Substitutions in a nanobody against an oyster galectin-7-like protein

Target, a galectin-7-like protein from Saccostrea, possibly a single domain of it: MSREKPVPYSTRVPDGVVPGRSIIIKGMVTADDRFAINLKSGEEFGFHFNPRPSQGCVVMNHCQGGWGPEERIDGSMFQAGQPFEICIHVQPNEYLVFINQNPDPHYFNIRLFPLEKYDELHIDGSVEINEITYA

Starting nanobody (VHH): QVQLQESGGGLVQPGGSLRLSCAASGDVSSILVMGWYRQSPGKQRELVATIDSNGRTYHVYSVKGRFTISRENAKNAWYLQMNSLKPEDTGVYYCHAFDRGLRSSWGQGTQVTVSS

The predicted pose of the binder on its target:
């Protein structure tokens, strides 16, 4: 309760999005349709992380004048009423995404450079944000 | 958790070379990415190079092929070969590991000084 943030939520990542940094988002899925965690610059999405509980998947992509090719992973851990923890760890050529307590990350190759341009954290959709931390 | 210890720093003239070493102990198999960072007086710590568990490397533009990160699997050791050193390379160099437990581990740093 004391750490809940309104959705849609946008913020400039403190100290920027640079290799070696982590963004940690704790929240709860509020409905089965979808939500997204994005790293943006204006209308461009350097990283789009889109859990879709109704489809049992997570879609990852970029957007620059249009969406790129989708990369899909299993998303069955995202269900309405379920809390989650997502860590996005930044490396020079990829994002490593850890979901909940799974020690094996999912990888997304960075498509838009310089990666530091995409330093707006944006969260939208059927989601409640309980805490955001940066490491 | 992982423990890191740097070595190999020192005083060198411009154009010289140094090789930094980083020895890792503890839960070394959990390491996903190793990196070298440096901090000059009055500045923030900045990335120099990374190497992942598959051996893929990245080097920042300012070291323009002068520096090479590498790994010696048998020794759980990582290296930064620094050639054609410039005064702007002066600083404390830190070894960094990011592991599957989502932890960052840092060494204590080794001083590199490039001056005539």
């Amino acid at each position: 309760m004391s750490r809940e943030k309104p959705v849609p939520y946008s913020t400039r990542v403190p100290d920027g999005v640079v290799p070696g940094r982590s963004i940690i988002i704790k929240g709860m899925v509020t409905a089965d349709d979808r939500f997204a965690i994005n790293l943006k610059s204006g209308e461009e999405f350097g990283f789009h992380f889109n859990p879709r509980p109704s489809q049992g998947c997570v879609v990852m992509n970029h957007c620059q004048g249009g969406w790129g090719p989708e990369e899909r992973i299993d998303g069955s851990m995202f269900q309405a009423g379920q809390p989650f923890e997502i860590c996005i760890h930044v490396q020079p050529n990829e994002y490593l995404v850890f979901i909940n307590q799974n020690p094996d990350p999912h990888y997304f190759n960075i498509r838009l450079f310089p990666l530091e341009k995409y330093d707006e954290l944006h969260i939208d959709g059927s989601v409640e944000i309980n805490e955001i931390t940066y490491a | 958790q992982v423990q890191l210890q740097e070595s190999g720093g020192g005083l060198v003239q411009p154009g010289g070379s140094l090789r930094l070493s980083c020895a890792a102990s503890g839960d070394v198999s959990s390491i996903l990415v190793m990196g070298w960072y440096r901090q000059s007086p009055g500045k923030q710590r900045e990335l120099v190079a990374t190497i992942d568990s598959n051996g893929r490397t990245y080097h920042v533009y300012s070291v323009k092929g002068r520096f090479t990160i590498s790994r010696e699997n048998a020794k759980n050791a990582w290296y930064l070969q620094m050639n054609s050193l410039k005064p702007e390379d002066t600083g404390v160099y830190y070894c960094h590991a990011f592991d599957r437990g989502l932890r960052s581990s840092w060494g204590q740093g080794t001083q590199v000084t490039v001056s005539s």

Residues are numbered sequentially along each chain, not by an antibody scheme. All structures here were computed, and every effect on binding is a judgment from a predicted interface rather than a measurement.

The site was a β-sheet face and its adjoining loops. The target's strands presented I24, C87, H89, L96, F98 and Y107, along with the acidic E85 and E94, while its loops supplied P19, Q91 to N93, and Q101 to P105.

In the starting model, the nanobody's CDR1 placed L32 on target F98 and P105, and V33 on Q91. Framework L47 lay against target P19 and P92. In CDR2, Y58 rested on target P92, and R56 formed a salt bridge with target E94, which also had the binder's D52 nearby. In CDR3, the binder's own F98 met target H89 and F98, R100 paired with target D104, and L102 touched target C87 and F98. This design was the first running best. Substitutions always refer to the binder.

1. L32->N/Y58->R gave a predicted loss. The mutant could not be placed on the target with confidence, so its contacts were unknown. It traded the CDR1 leucine on target F98 and P105 for an amide, and the CDR2 ring on target P92 for a long cation. Either could have cost nonpolar contact.

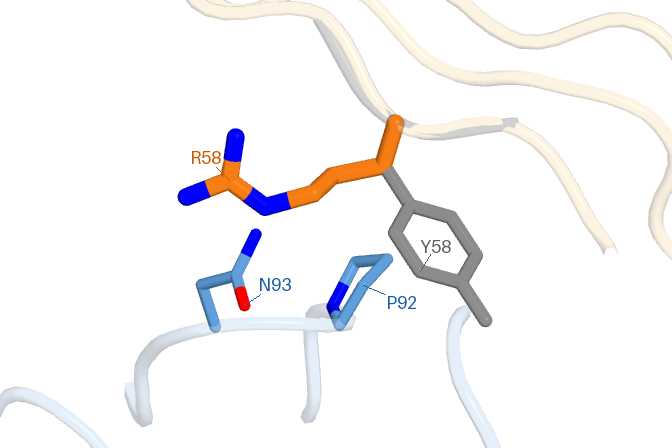
Y58->R overlaid on the starting pose near target P92 and N93, with the old side chain gray, the new one orange and target residues blue. Each close-up shows one of several predicted models, with close polar atoms joined by dashes; a bond that most other predictions lack is treated as absent in the text.

2. F98->Q was predicted to diminish binding, and again no reliable pose emerged. This CDR3 phenylalanine had lain against the rings of target H89 and F98. A flexible, polar glutamine was presumably a poor partner for that surface.

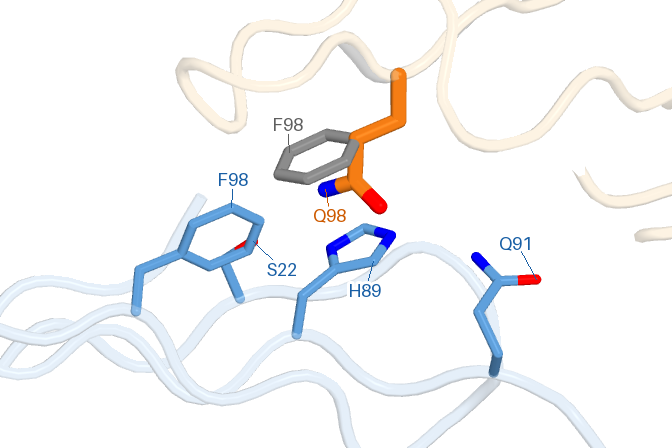
F98->Q overlaid on the starting pose, with target S22, H89, Q91 and F98.

3. R100->Y/L102->F came out behind in the prediction, with its placement uncertain. Tyrosine could not reproduce the arginine's salt bridge to target D104, and phenylalanine put a rigid ring where leucine had fitted against target C87 and F98. The two CDR3 effects could not be separated.

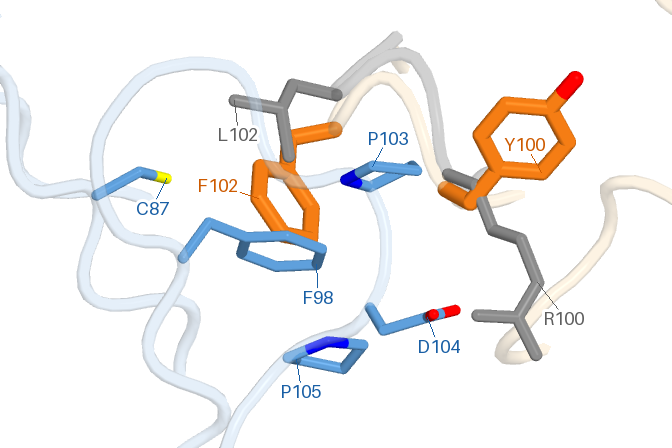
R100->Y/L102->F overlaid on the starting pose, with target C87, F98, P103, D104 and P105.

4. L32->D/D52->A produced a predicted loss and no dependable pose. Alanine removed a CDR2 negative charge from beside target E94, but aspartate introduced one where leucine had covered target F98 and P105. Burying a carboxylate is costly, which may have outweighed any relief at 52.

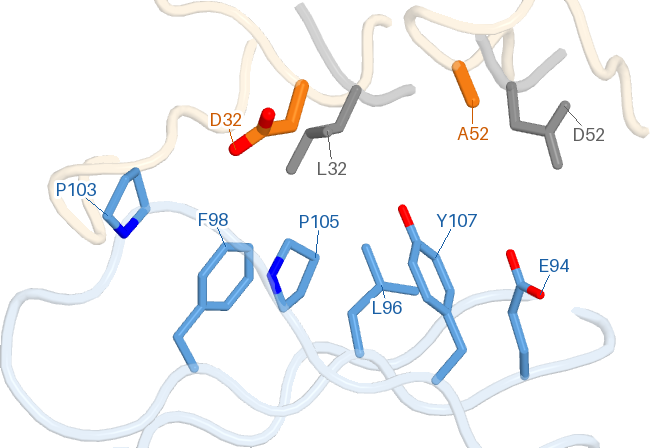
L32->D/D52->A beside target E94, L96, F98, P103, P105 and Y107.

5. L32->T was predicted to diminish binding, and the model could not settle on a pose. Threonine is shorter and more polar than leucine, and probably covered target F98 and P105 less well. As a single substitution, it suggested that the changes at 32 in mutants 1 and 4 could have been harmful by themselves.

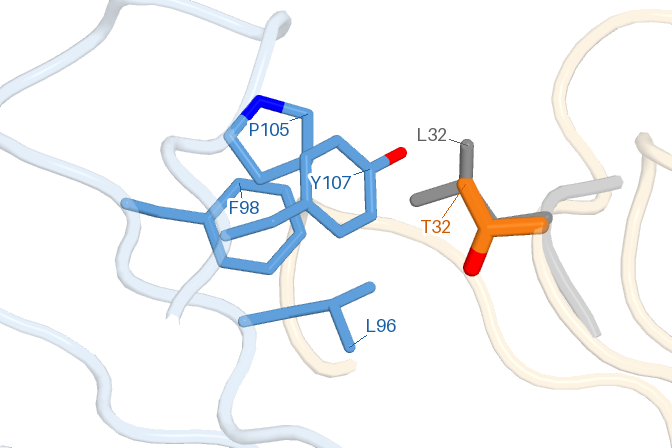
L32->T overlaid on the starting pose, with target L96, F98, P105 and Y107.

6. Y58->G brought a large predicted gain and became the running best. Glycine only grazed target P92, where the tyrosine had rested, and the binder's F98 lost contact with target F98. Elsewhere in CDR2, however, T50 now pressed against and hydrogen-bonded to target Q91, and N54 hydrogen-bonded to target Y107. I infer that the bulky ring had kept CDR2 from seating well, so that removing it let its neighbors engage.

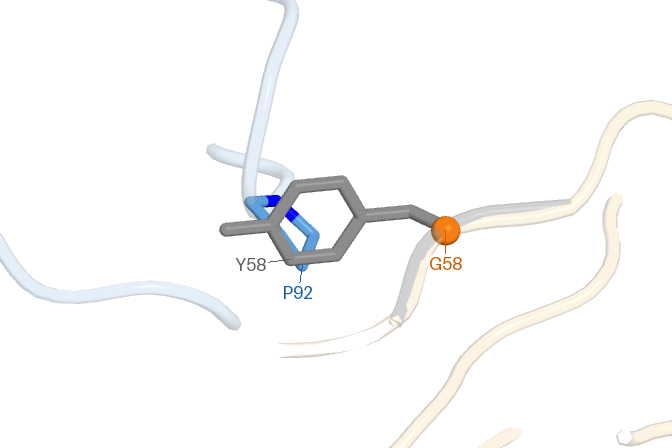
Y58->G beside target P92, with the two binders superposed.

7. H59->L left predicted binding about unchanged and was not kept. The CDR2 histidine had only brushed target P92, and leucine brushed P92 and N93. With so little contact, the side chain's chemistry seemed to matter little.

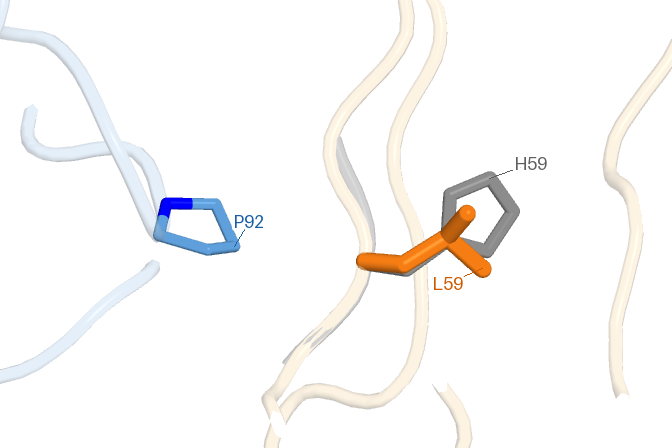
H59->L near target P92.

8. D52->P came out far behind in the prediction. The aspartate had been hydrogen-bonded to target Y107, whereas proline lay against target L96. The binder's N54 also lost its bond to Y107, and its F98 left target H89. New contacts, from binder V33 to target F98, S53 to the P103 backbone and N54 to P105, did not compensate. Proline restricts the backbone and lacks an amide hydrogen, so it probably distorted CDR2.

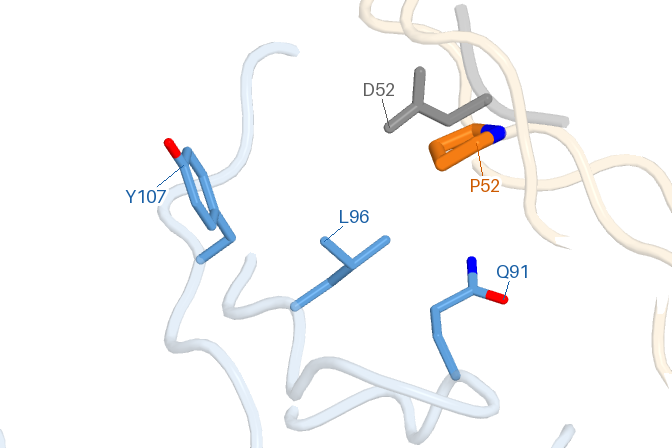
D52->P beside target Q91, L96 and Y107.

9. S53->R/G58->D was predicted to boost binding and became the running best. Arginine lay against target P103, which serine had scarcely reached. Aspartate fitted against target P92 and N93 and hydrogen-bonded to both the backbone and side chain of N93, despite the like charge of nearby E94. The binder's H59 backbone also bonded to N93 and its R56 settled against E94, while L102 lost touch with target E85. A short polar side chain apparently suited this loop without tyrosine's bulk, though R53 may have shared the credit.

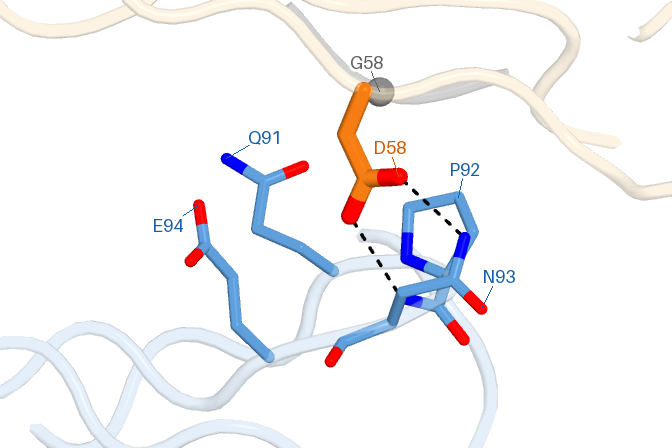
G58->D beside target Q91, P92, N93 and E94.

10. R56->Q/F98->L/L102->S gave a large predicted loss. Glutamine stayed on target Y107 but gave up the salt bridge to E94. Leucine at 98 kept target H89 but no longer reached S22 or C87, and serine at 102 kept target I24 but lost C87. The binder's H59 also lost its bond to N93, although V33 gained contact with target H89 and F98. Losing a charge pair while shrinking both CDR3 side chains was a plausible cause, with no one substitution singled out.

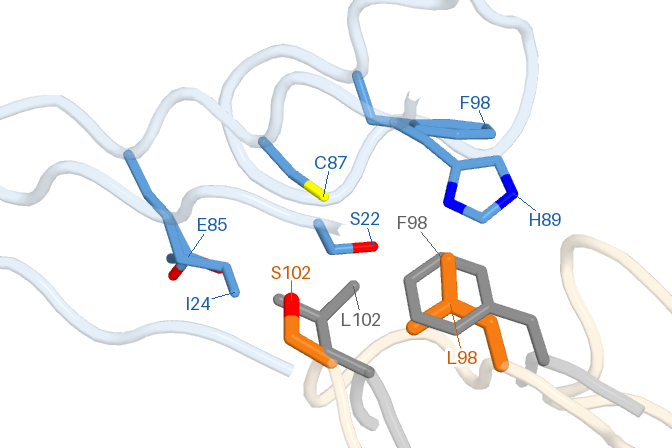
F98->L/L102->S beside target S22, I24, E85, C87, H89 and F98.

11. D52->N/D58->S/L102->M was predicted to diminish binding sharply. Asparagine preserved the hydrogen bond to target Y107, and methionine still covered target I24 and C87. Serine, though, lost the aspartate's bonds to target N93 and only skimmed Q91 and P92. That made 58 the likeliest culprit, but glycine had managed there without those bonds, so the contacts did not fully explain the size of the drop.

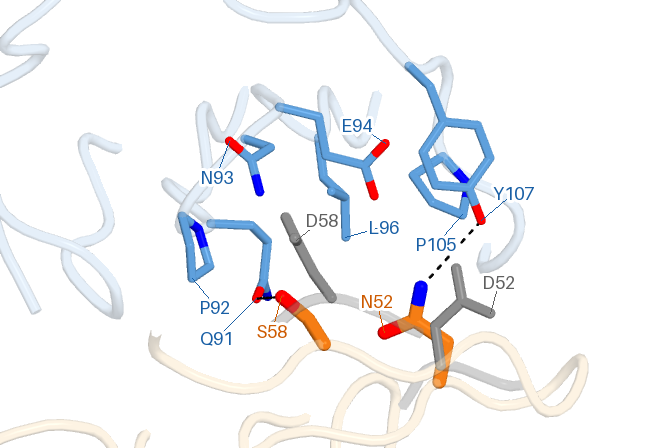
D52->N/D58->S beside target Q91, P92, N93, E94, L96, P105 and Y107.

12. D52->L/L102->Y/S104->N came out ahead in the prediction and became the running best. Leucine exchanged a hydrogen bond to target Y107 for nonpolar contact with L96 and Y107, and removed a negative charge from the neighborhood of E94. Tyrosine kept target I24 and C87, extended onto E85, and hydrogen-bonded to E85 and Q101. Its ring and hydroxyl seemed well matched to a nonpolar patch with a polar rim. Asparagine at 104, in CDR3, made only glancing contact with target A135, where serine had made no steady contact. Positions 52 and 102 were the likelier contributors, but neither was isolated.

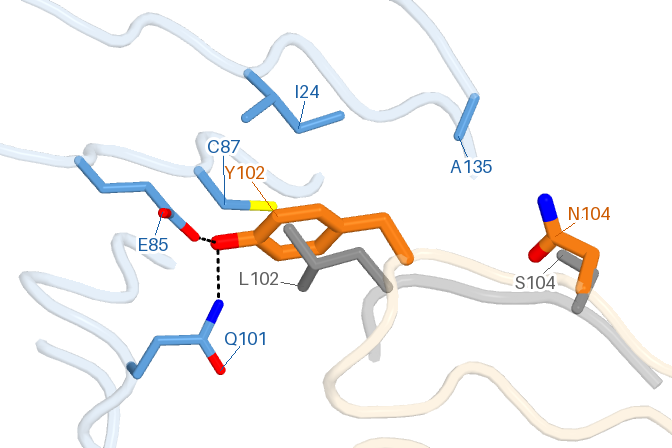
L102->Y/S104->N beside target I24, E85, C87, Q101 and A135.

13. L52->G/D58->Q/F98->V resulted in a large predicted loss. Glycine abandoned target L96 and Y107, and valine hardly reached H89, leaving S22 and C87. Glutamine retained the hydrogen bonds to target N93 and lay against Q91, P92 and E94. Around it, binder T50 no longer pressed on Q91, H59 lost N93 and V60 lost P92, while Y102 picked up target F98. The missing hydrophobic bulk probably mattered, and the longer side chain at 58 may have displaced its neighbors.

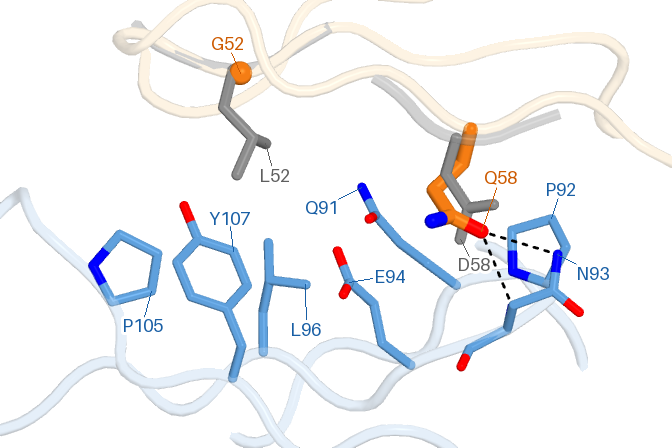
L52->G/D58->Q beside target Q91, P92, N93, E94, L96, P105 and Y107.

14. L32->W/R56->K/Y102->Q came out behind in the prediction. Tryptophan kept the leucine's contacts with target F98 and P103 and added Q101, and lysine preserved both the E94 salt bridge and the contact with Y107. Glutamine still touched target I24 and bonded to E85, but lost C87 and Q101. The binder's R100 also lost its hydrogen bond to the Q101 backbone. Removal of the ring at 102 was the most visible cost, although strain from the tryptophan could not be excluded.

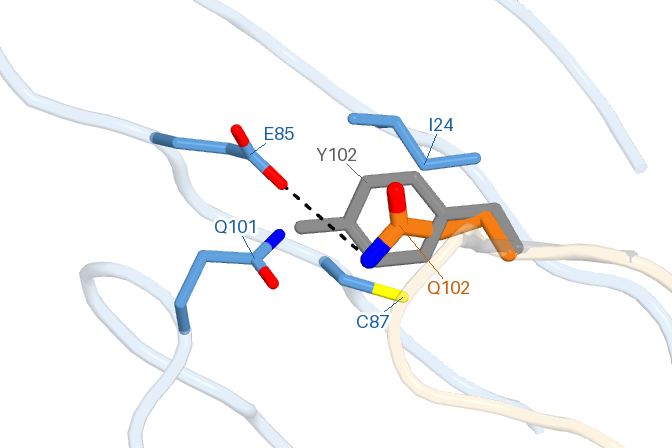
Y102->Q beside target I24, E85, C87 and Q101.

15. N54->R/H59->Y made no appreciable difference to predicted binding, and the running best stood. Arginine gave up a hydrogen bond to target Y107 for contact and a salt bridge with target D104, apparently an even trade. Tyrosine at 59 kept the bond to target N93, as expected for an interaction made through the binder's backbone.

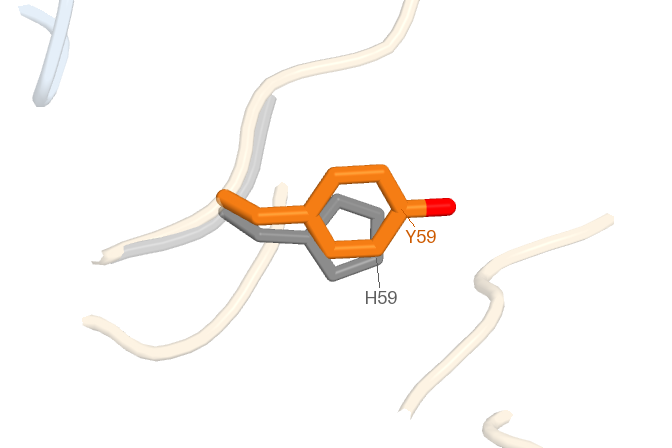
H59->Y, with no target residue close enough to be drawn.

16. R53->Y/Y102->D was predicted to diminish binding greatly. Tyrosine at 53 stayed on target P103 and added a hydrogen bond to D104. Aspartate at 102 made no lasting contact, forfeiting target I24, E85, C87 and Q101. A short carboxylate would cover that patch poorly and be repelled by E85, so this substitution probably drove the loss.

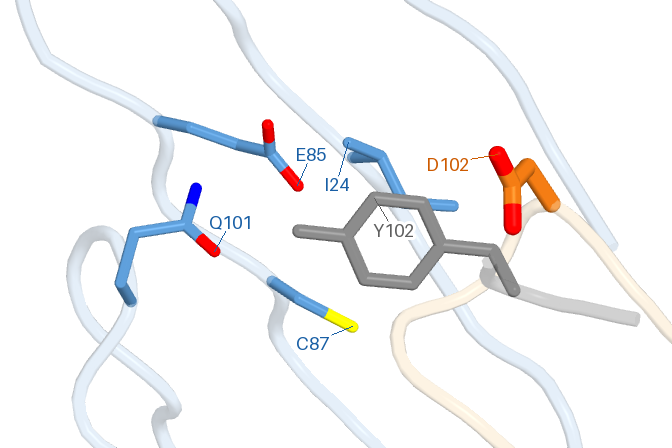
Y102->D beside target I24, E85, C87 and Q101.

17. F98->M came out about level in the prediction and was not adopted. Methionine kept target H89 and exchanged S22 and C87 for target F98. The binder's Y102 also gained contact with target F98 while losing its hydrogen bonds to E85 and Q101. A long hydrophobic side chain could apparently stand in for the ring, and the tyrosine's hydrogen bonds appeared replaceable by packing.

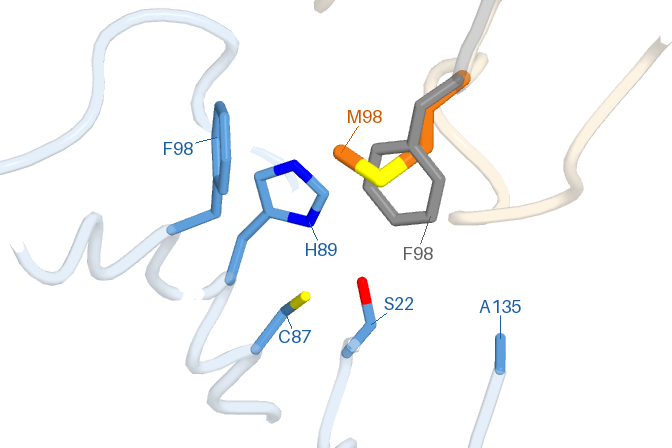
F98->M beside target S22, C87, H89, F98 and A135.

The overall best was mutant 12, which differed from the start by D52->L/S53->R/Y58->D/L102->Y/S104->N. It came out far ahead of the starting nanobody in predicted binding, with a confidently modelled interface.

Final sequence: QVQLQESGGGLVQPGGSLRLSCAASGDVSSILVMGWYRQSPGKQRELVATILRNGRTDHVYSVKGRFTISRENAKNAWYLQMNSLKPEDTGVYYCHAFDRGYRNSWGQGTQVTVSS

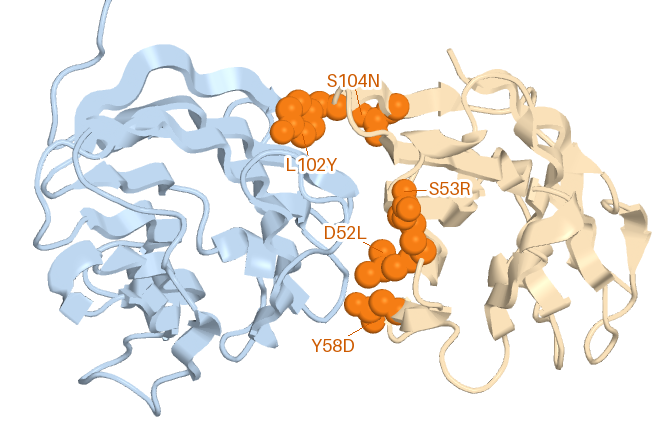
The whole final complex, with the target pale blue, the binder pale orange and side chains that differ from the start as orange spheres.

For this target, the predictions favored broad hydrophobic cover of the sheet. That meant leucine at binder position 32 against target F98 and P103, leucine at 52 against L96 and Y107, phenylalanine or methionine at 98 against H89, and tyrosine at 102 across I24, E85 and C87.

Around that cover, they favored a closely seated CDR2. Binder T50 bonded to target Q91, a short aspartate at 58 bonded to N93, a positive charge at 56 paired with E94, and R53 lay on P103. Framework L47 and V60 met target P92, and CDR3 R100 bonded to the Q101 backbone. Position 59 was tolerant, and 54 could use either target Y107 or D104.

The predictions argued most clearly against tyrosine's bulk at 58, proline at 52, threonine at 32 and glutamine at 98, each tested alone. Combined substitutions also cautioned against small side chains at 52 and 98, charge at 32, and serine, glutamine or especially aspartate at 102.